Replacing side chains in a minibinder against a bacterial HMA domain-containing protein

Target, an HMA domain-containing protein: MNRHLISALALLTLPTAAVAAPERSTSFKVGNLTCPTCPIAVKTAMSRVPGVSRVTVDFTTKVATVTYDPARATPTAIAAASTKVGYPARIAAR

Starting binder, 65 residues in three helices: SEEMLREIERDLDEVIEKVEREGDKEMKRMMLDNIERMLEEYKDDPAMRKVLEKEYRKMKRVAAQ

This is the structural model for those sequences.
Amino acid sequence: MNRHLISALALLTLPTAAVAAPERSTSFKVGNLTCPTCPIAVKTAMSRVPGVSRVTVDFTTKVATVTYDPARATPTAIAAASTKVGYPARIAAR
Amino acid sequence: SEEMLREIERDLDEVIEKVEREGDKEMKRMMLDNIERMLEEYKDDPAMRKVLEKEYRKMKRVAAQ
Repeated sequence: MNRHLISALALLTLPTAAVAAPERSTSFKVGNLTCPTCPIAVKTAMSRVPGVSRVTVDFTTKVATVTYDPARATPTAIAAASTKVGYPARIAAR
Repeated sequence: SEEMLREIERDLDEVIEKVEREGDKEMKRMMLDNIERMLEEYKDDPAMRKVLEKEYRKMKRVAAQ
């Protein structure tokens, strides 16, 4: 009765660690954010770049902050994804 | 990932609800155009397309009011 349950518990502890290791965060200045509802297109485009784990877009400052794995994604590729969908993005000076 | 898709769907729902309450005709038209462009961009991504088609139908109903 007890032989099978112990082995299954060890496999369930790994998925929650992904949040604990954000690799790098880079901020981007985003152009063409002319309406308060437009940031979703930017967030969606940047989120689909492989290696991106989190995107926040602030309409007031026009800044997108992106958390990503630097072995899989680059700031250049992230900016290009936003630019391709009509929202030019550049790494913010800082 | 499926978690990011759910987050995008939630964000779209919130914006569509705000546009329904407060949006004028131009805002509704702009939101439809934005979702149409996203549908074309992600036409080869079945999971994203499914979310966007659902949200597009919702926004069309809002714009028809």

The site centres on a target helix that presents Thr37, Ile40, Ala41 and Thr44, with the positive charges of Lys43 and Arg48 alongside. A loop carrying Cys35 and Pro36 leads into it, and Val85 and Tyr87 lie nearby. The binder lays its first two helices against this surface.

All structures and binding effects described here are computed, and none is measured in a laboratory. Each candidate is built from and compared with the baseline, the best design so far.

The first candidate is Leu12→Phe, and its predicted summary is a large improvement. In the binder's first helix, Leu12 touches only the target's Ile40, whereas the phenylalanine also reaches Thr37. The broad ring probably covers this largely nonpolar patch more fully, outweighing the loss of a salt bridge and a hydrogen bond elsewhere. This candidate becomes the baseline.

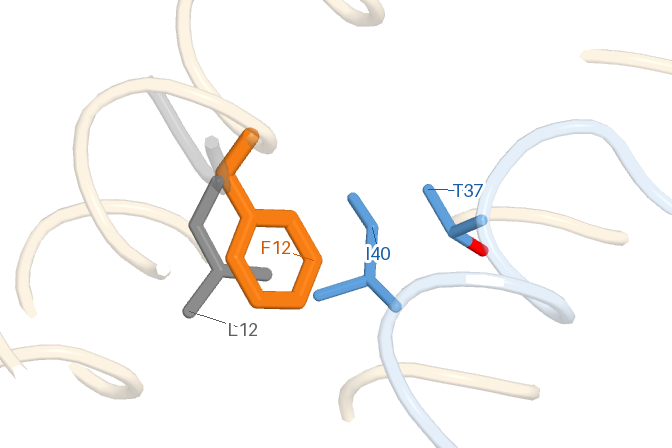
Leu12→Phe beside the target's Thr37 and Ile40, with the old side chain gray, the new one orange and target residues blue. Here and below, any dashes link polar atoms that lie close in one sampled model; a bond that most other predictions lack is treated as absent in the text.

Predicted binding strength for Phe12→Met + Asn34→Gln is lower than for the baseline. Methionine keeps the target's Ile40 but lets go of Thr37. In the binder's second helix, Asn34 rests against the target's Cys35 and Thr37 and hydrogen-bonds to the latter, while the longer glutamine only grazes the area. Either loss could be responsible.

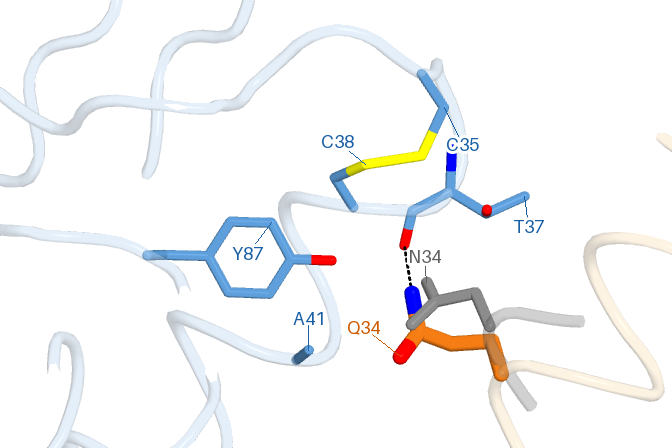
Asn34→Gln with the target's Cys35, Thr37, Cys38, Ala41 and Tyr87.

With Ile8→Ser + Val15→Phe, the binder's modelled hold loosens greatly. In the baseline, these first-helix residues meet the target's Thr44 and Pro36, respectively. The candidate has no reliable placement on the target, so its contacts cannot be read. Serine removes nonpolar surface and phenylalanine adds bulk, but their effects cannot be separated.

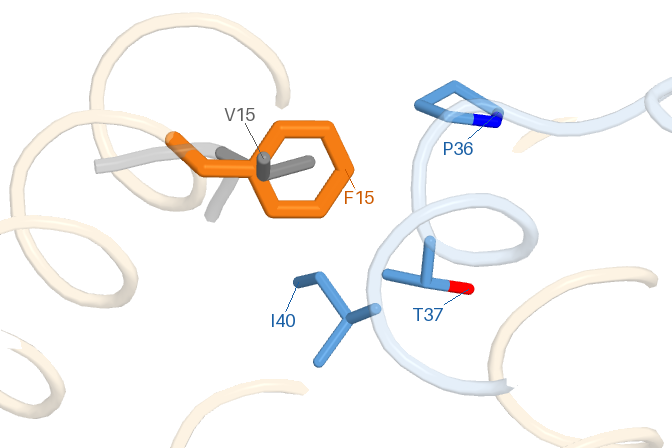
Val15→Phe laid onto the earlier design's pose, near the target's Pro36, Thr37 and Ile40.

Ile8→Val + Met38→Phe amounts to a large predicted setback. Valine still meets the target's Thr44. In the second helix, however, Met38 spans the target's Ala41 and Thr44, whereas the ring sits on Ile40 and Ala41. The binder's Met48 also leaves Thr44, and Asn34 loses its packing. A rigid ring may fit poorly here, though the smaller valine could contribute.

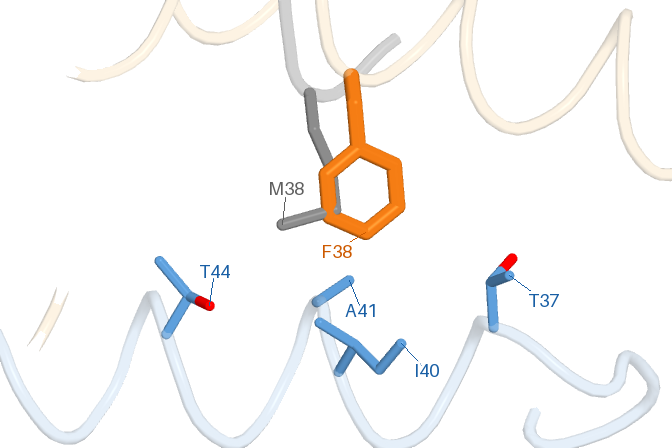
Met38→Phe among the target's Thr37, Ile40, Ala41 and Thr44.

For Phe12→Leu + Met31→Ile, computed binding is weaker than the baseline's. Isoleucine preserves the second helix's contact with the target's Pro36 and Thr37, but leucine again reaches only Ile40. This agrees with the first candidate on the value of the ring, and leaves the effect of isoleucine uncertain.

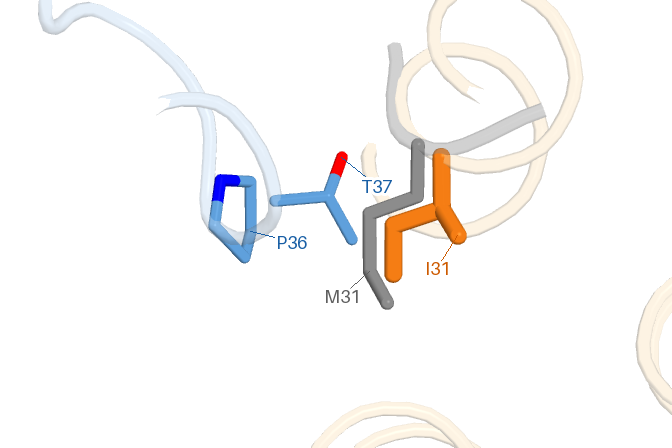
Met31→Ile beside the target's Pro36 and Thr37.

With Glu7→Lys + Val15→Arg, the predicted grip slackens sharply. The binder's Glu7 forms a salt bridge with the target's Lys43, and lysine, having the same charge as that partner, finds no lasting contact. Arginine goes beyond valine's contact with Pro36, hydrogen-bonding to its backbone and lying against Thr37 and Ile40. The broken bridge may be the cost, or a charge crowded onto a nonpolar patch, or both.

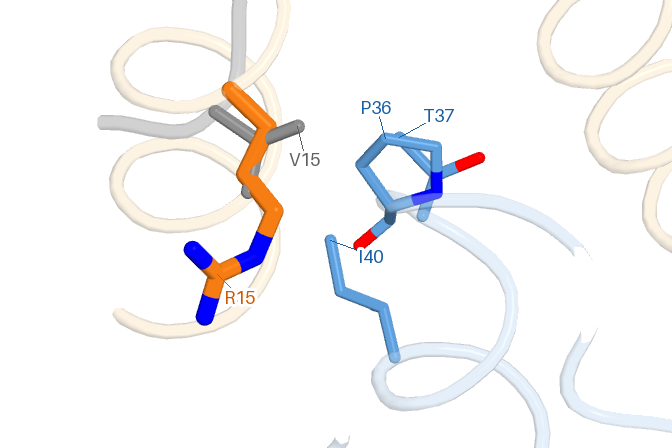
Val15→Arg near the target's Pro36, Thr37 and Ile40.

The computed verdict on Met31→Phe + Asn34→Tyr is a major setback. The original side chains cover the target's Cys35, Pro36 and Thr37, and with two rings in their place the binder has no dependable docking position. Crowding at the start of the target helix is a plausible cause.

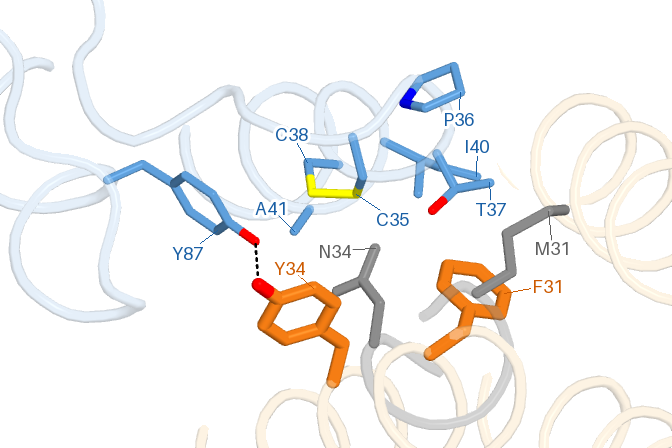
Asn34→Tyr + Met31→Phe with the target's Cys35, Pro36, Thr37, Cys38, Ile40, Ala41 and Tyr87.

Binding strength for Tyr42→Phe is predicted to fall below the baseline's. Near the end of the second helix, tyrosine lies against the target's Thr44 and Arg48. Phenylalanine keeps both and adds Ala45, so the contacts do not explain the decline. The missing hydroxyl may suit the polar surroundings of the arginine.

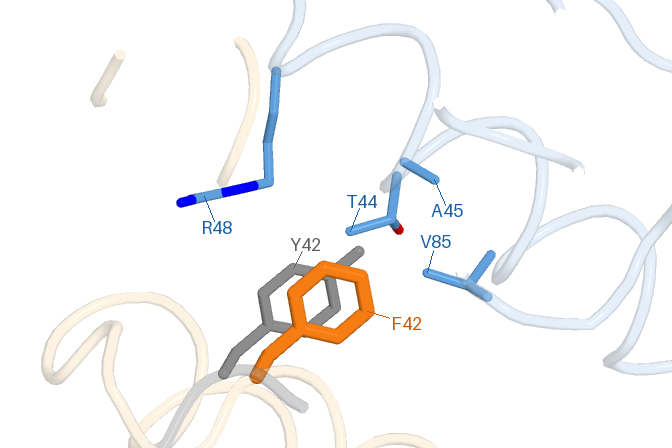
Tyr42→Phe with the target's Thr44, Ala45, Arg48 and Val85.

With Ile8→Lys, the expected hold becomes far looser. Isoleucine sits against the target's Thr44, while the lysine candidate cannot be placed with any certainty. A charge is probably unwelcome at this nonpolar contact, especially a positive one on a face that already carries the target's Lys43 and Arg48.

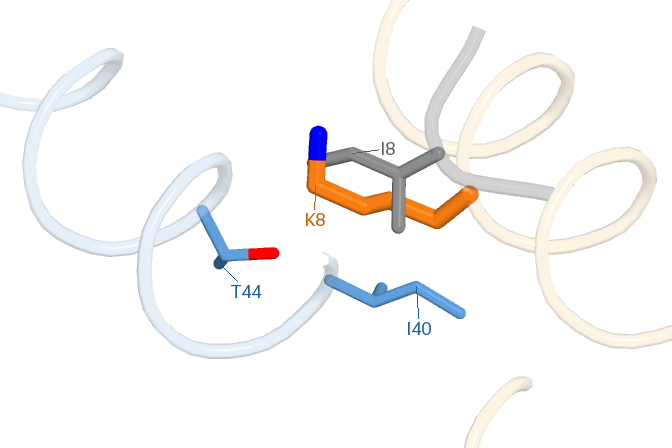
Ile8→Lys near the target's Ile40 and Thr44.

Val15→Asp comes out as a large setback in the predictions. The side chain trades the target's Pro36 for Ile40, and the binder's Phe12, Met31 and Asn34 lose packing against Thr37, Pro36 and Cys35, respectively. A carboxylate gives up water and gains no partner on such a surface, which likely unsettles its neighbours.

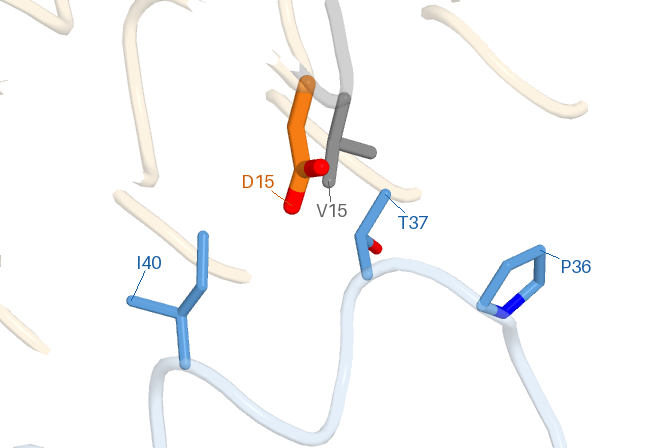
Val15→Asp beside the target's Pro36, Thr37 and Ile40.

Modelled affinity for Asp45→Asn is lower than for the baseline. From the loop after the binder's second helix, aspartate forms a salt bridge with the target's Arg48. Asparagine has nearly the same shape but no charge, and merely brushes the arginine, which suggests that the charge matters.

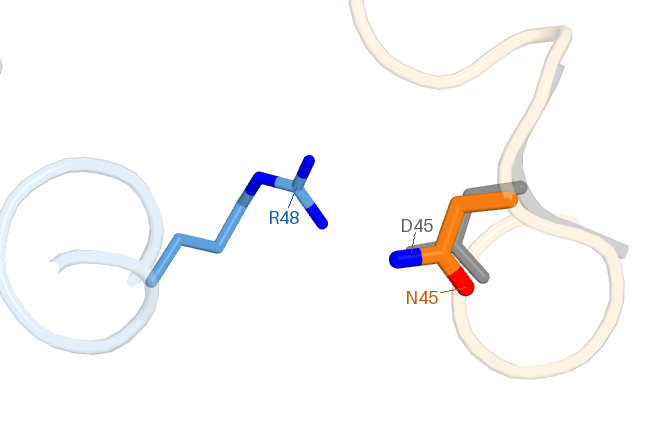
Asp45→Asn next to the target's Arg48.

With Ile8→Glu, the computed hold loosens. Isoleucine's contact with the target's Thr44 gives way to a glancing approach to Ile40 and Thr44. The penalty is smaller than with lysine, perhaps because this face of the target is positive, but neither charge substitutes for a nonpolar side chain.

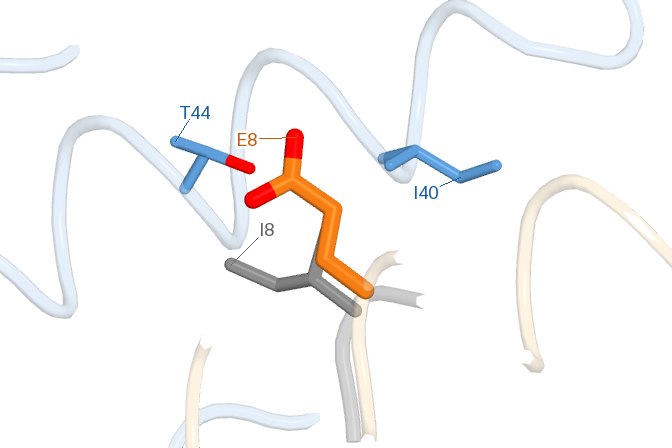
Ile8→Glu near the target's Ile40 and Thr44.

For Asn34→Tyr on its own, the prediction is a severe setback. Tyrosine hydrogen-bonds to the target's backbone at Thr37, Cys38 and Ala41, but gives up asparagine's contact with Cys35. Meanwhile the binder's Phe12 leaves Thr37, and its Val15 and Met27 leave Pro36. The ring seems to shift the binder, so new hydrogen bonds come at the expense of the surrounding fit.

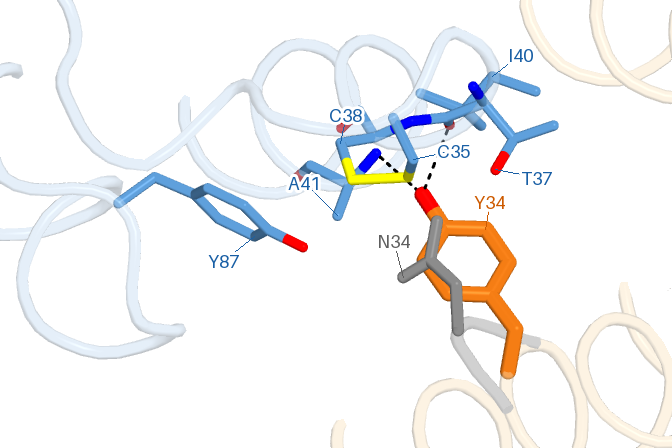
Asn34→Tyr with the target's Cys35, Thr37, Cys38, Ile40, Ala41 and Tyr87.

Expected binding strength for Tyr42→Arg is far below the baseline's. The arginine loses tyrosine's contact with the target's Thr44 and brings a positive charge close to Arg48. Repulsion and lost packing could explain why it fares worse than phenylalanine does here.

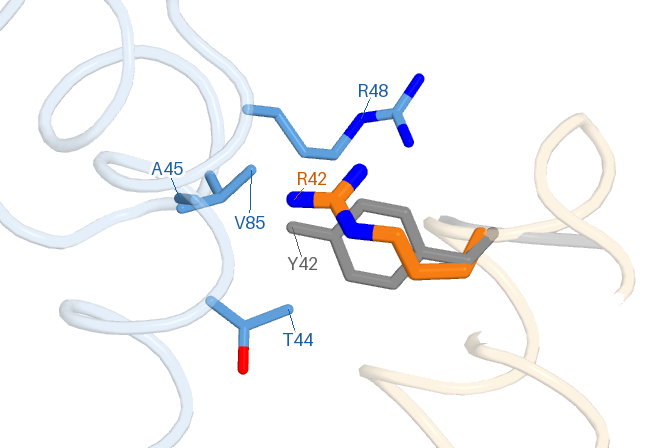
Tyr42→Arg with the target's Thr44, Ala45, Arg48 and Val85.

With Asp24→Pro, the modelled hold tightens. This position lies in the loop between the binder's first two helices, and neither residue makes lasting contact with the target. Proline restricts the backbone and may steady the turn, though the contacts offer no explanation. The replacement joins Phe12 in the baseline.

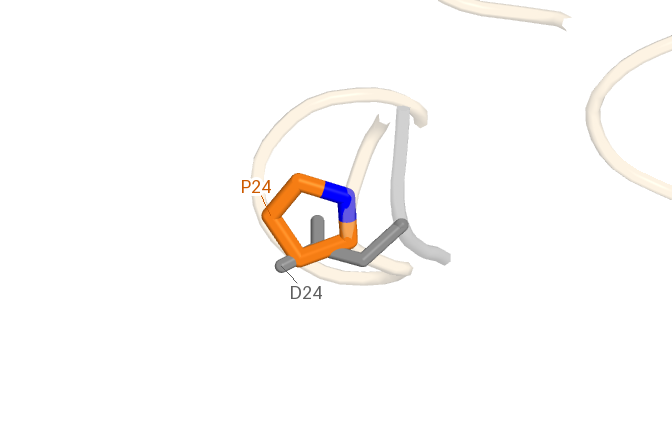
Asp24→Pro, with no target residue close enough to be drawn.

Val15→Ala + Asp45→Glu is a predicted setback. Alanine still touches the target's Pro36 and glutamate still pairs with Arg48, so no lost contact accounts for it. Alanine buries less surface and glutamate is longer and more flexible, and either might weaken the fit.

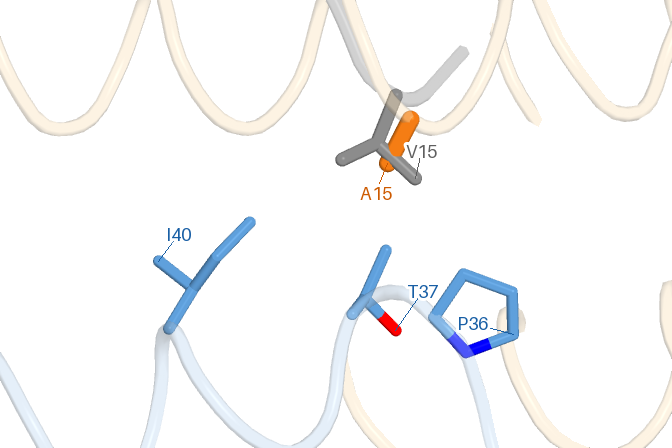
Val15→Ala beside the target's Pro36, Thr37 and Ile40.

Computed affinity for Asn34→Ala falls short of the baseline's. In the current baseline, asparagine hydrogen-bonds to the target's Thr37 and Tyr87 while resting against Cys35 and Thr37. Alanine loses those bonds and scarcely reaches the surface. Together with the tyrosine result, this suggests a need for a compact polar group.

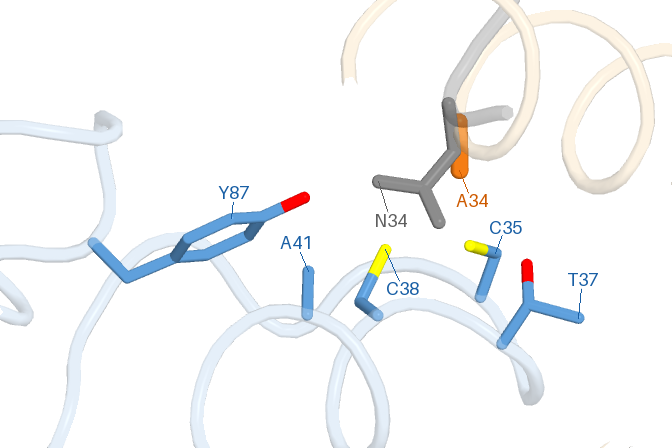
Asn34→Ala with the target's Cys35, Thr37, Cys38, Ala41 and Tyr87.

With Val19→Ala + Leu32→Ala, the predicted hold grows firmer. Val19, in the first helix, only skims the target's Pro36, while Leu32, in the second, has no persistent target contact, and neither alanine makes one. The binder's Met4 even loses contact with Arg48. Alanine favors helices, so the gain may arise within the binder, but neither replacement can be credited alone. Both enter the baseline.

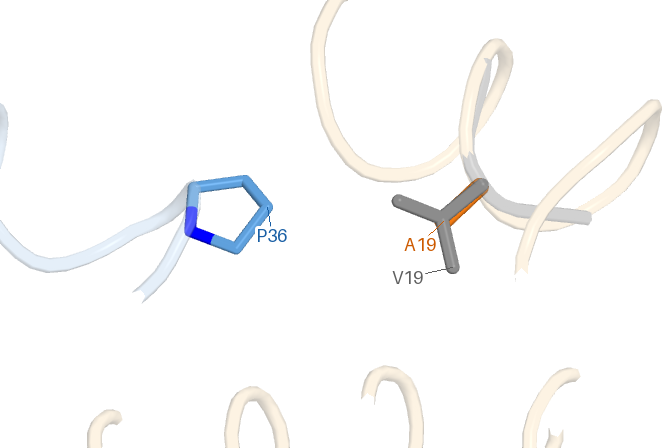
Val19→Ala near the target's Pro36.

Glu3→Ala + Tyr56→Leu is a neutral change in the predictions. These positions, in the first and third helices, do not engage the target steadily before or after. The binder's Met4 regains Arg48 without evident benefit, and the baseline stays as it is.

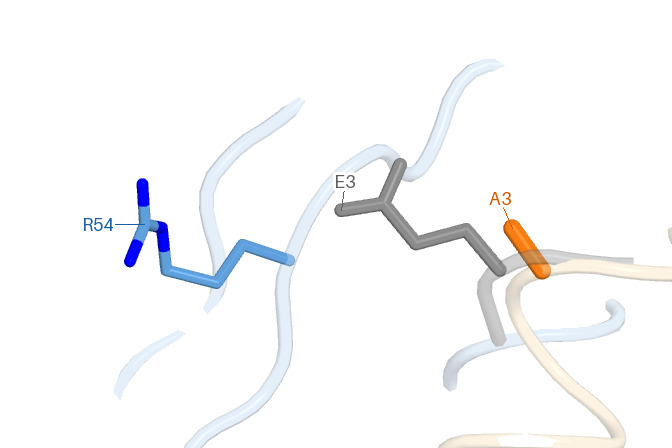
Glu3→Ala with the target's Arg54.

The best design carries Leu12→Phe + Val19→Ala + Asp24→Pro + Leu32→Ala. Its interface is modelled with confidence, and it is predicted to bind far better than the starting binder.

Final sequence: SEEMLREIERDFDEVIEKAEREGPKEMKRMMADNIERMLEEYKDDPAMRKVLEKEYRKMKRVAAQ

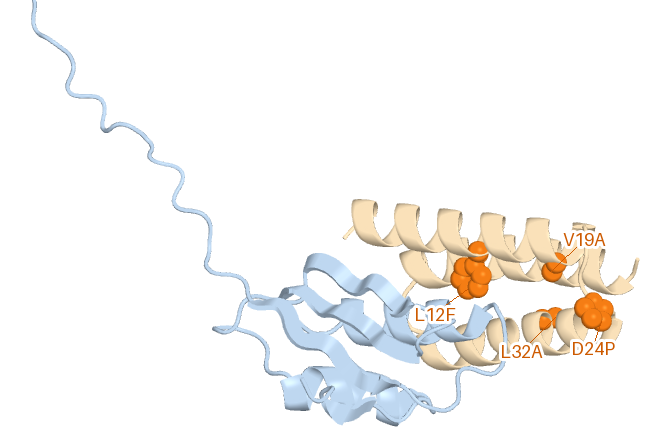
The whole final complex, with the target pale blue, the binder pale orange and side chains that differ from the start as orange spheres.

The predictions favor close nonpolar cover of the target helix: an aromatic ring at binder position 12 over Thr37 and Ile40, and isoleucine at position 8 against Ile40 and Thr44. Methionines complete this surface in the final model, with the binder's Met38 on Ala41 and Thr44 and its Met27, Met30 and Met31 around the Cys35 and Pro36 loop, though none is tested alone. Position 34 does best with asparagine, which hydrogen-bonds to the target's Thr37 and Tyr87, and position 42 with tyrosine against Thr44 and Arg48.

Along the edge, the predictions favor acidic partners for the target's positive charges, most clearly the binder's Asp45 for Arg48, with Glu7 and Asp11 pairing with Lys43. Away from the contacts, they favor proline at position 24 and the pair of alanines at 19 and 32. They weigh against charges at binder positions 8 and 15, a positive side chain beside the target's Arg48, and a bulky ring at position 34, even one that brings new hydrogen bonds.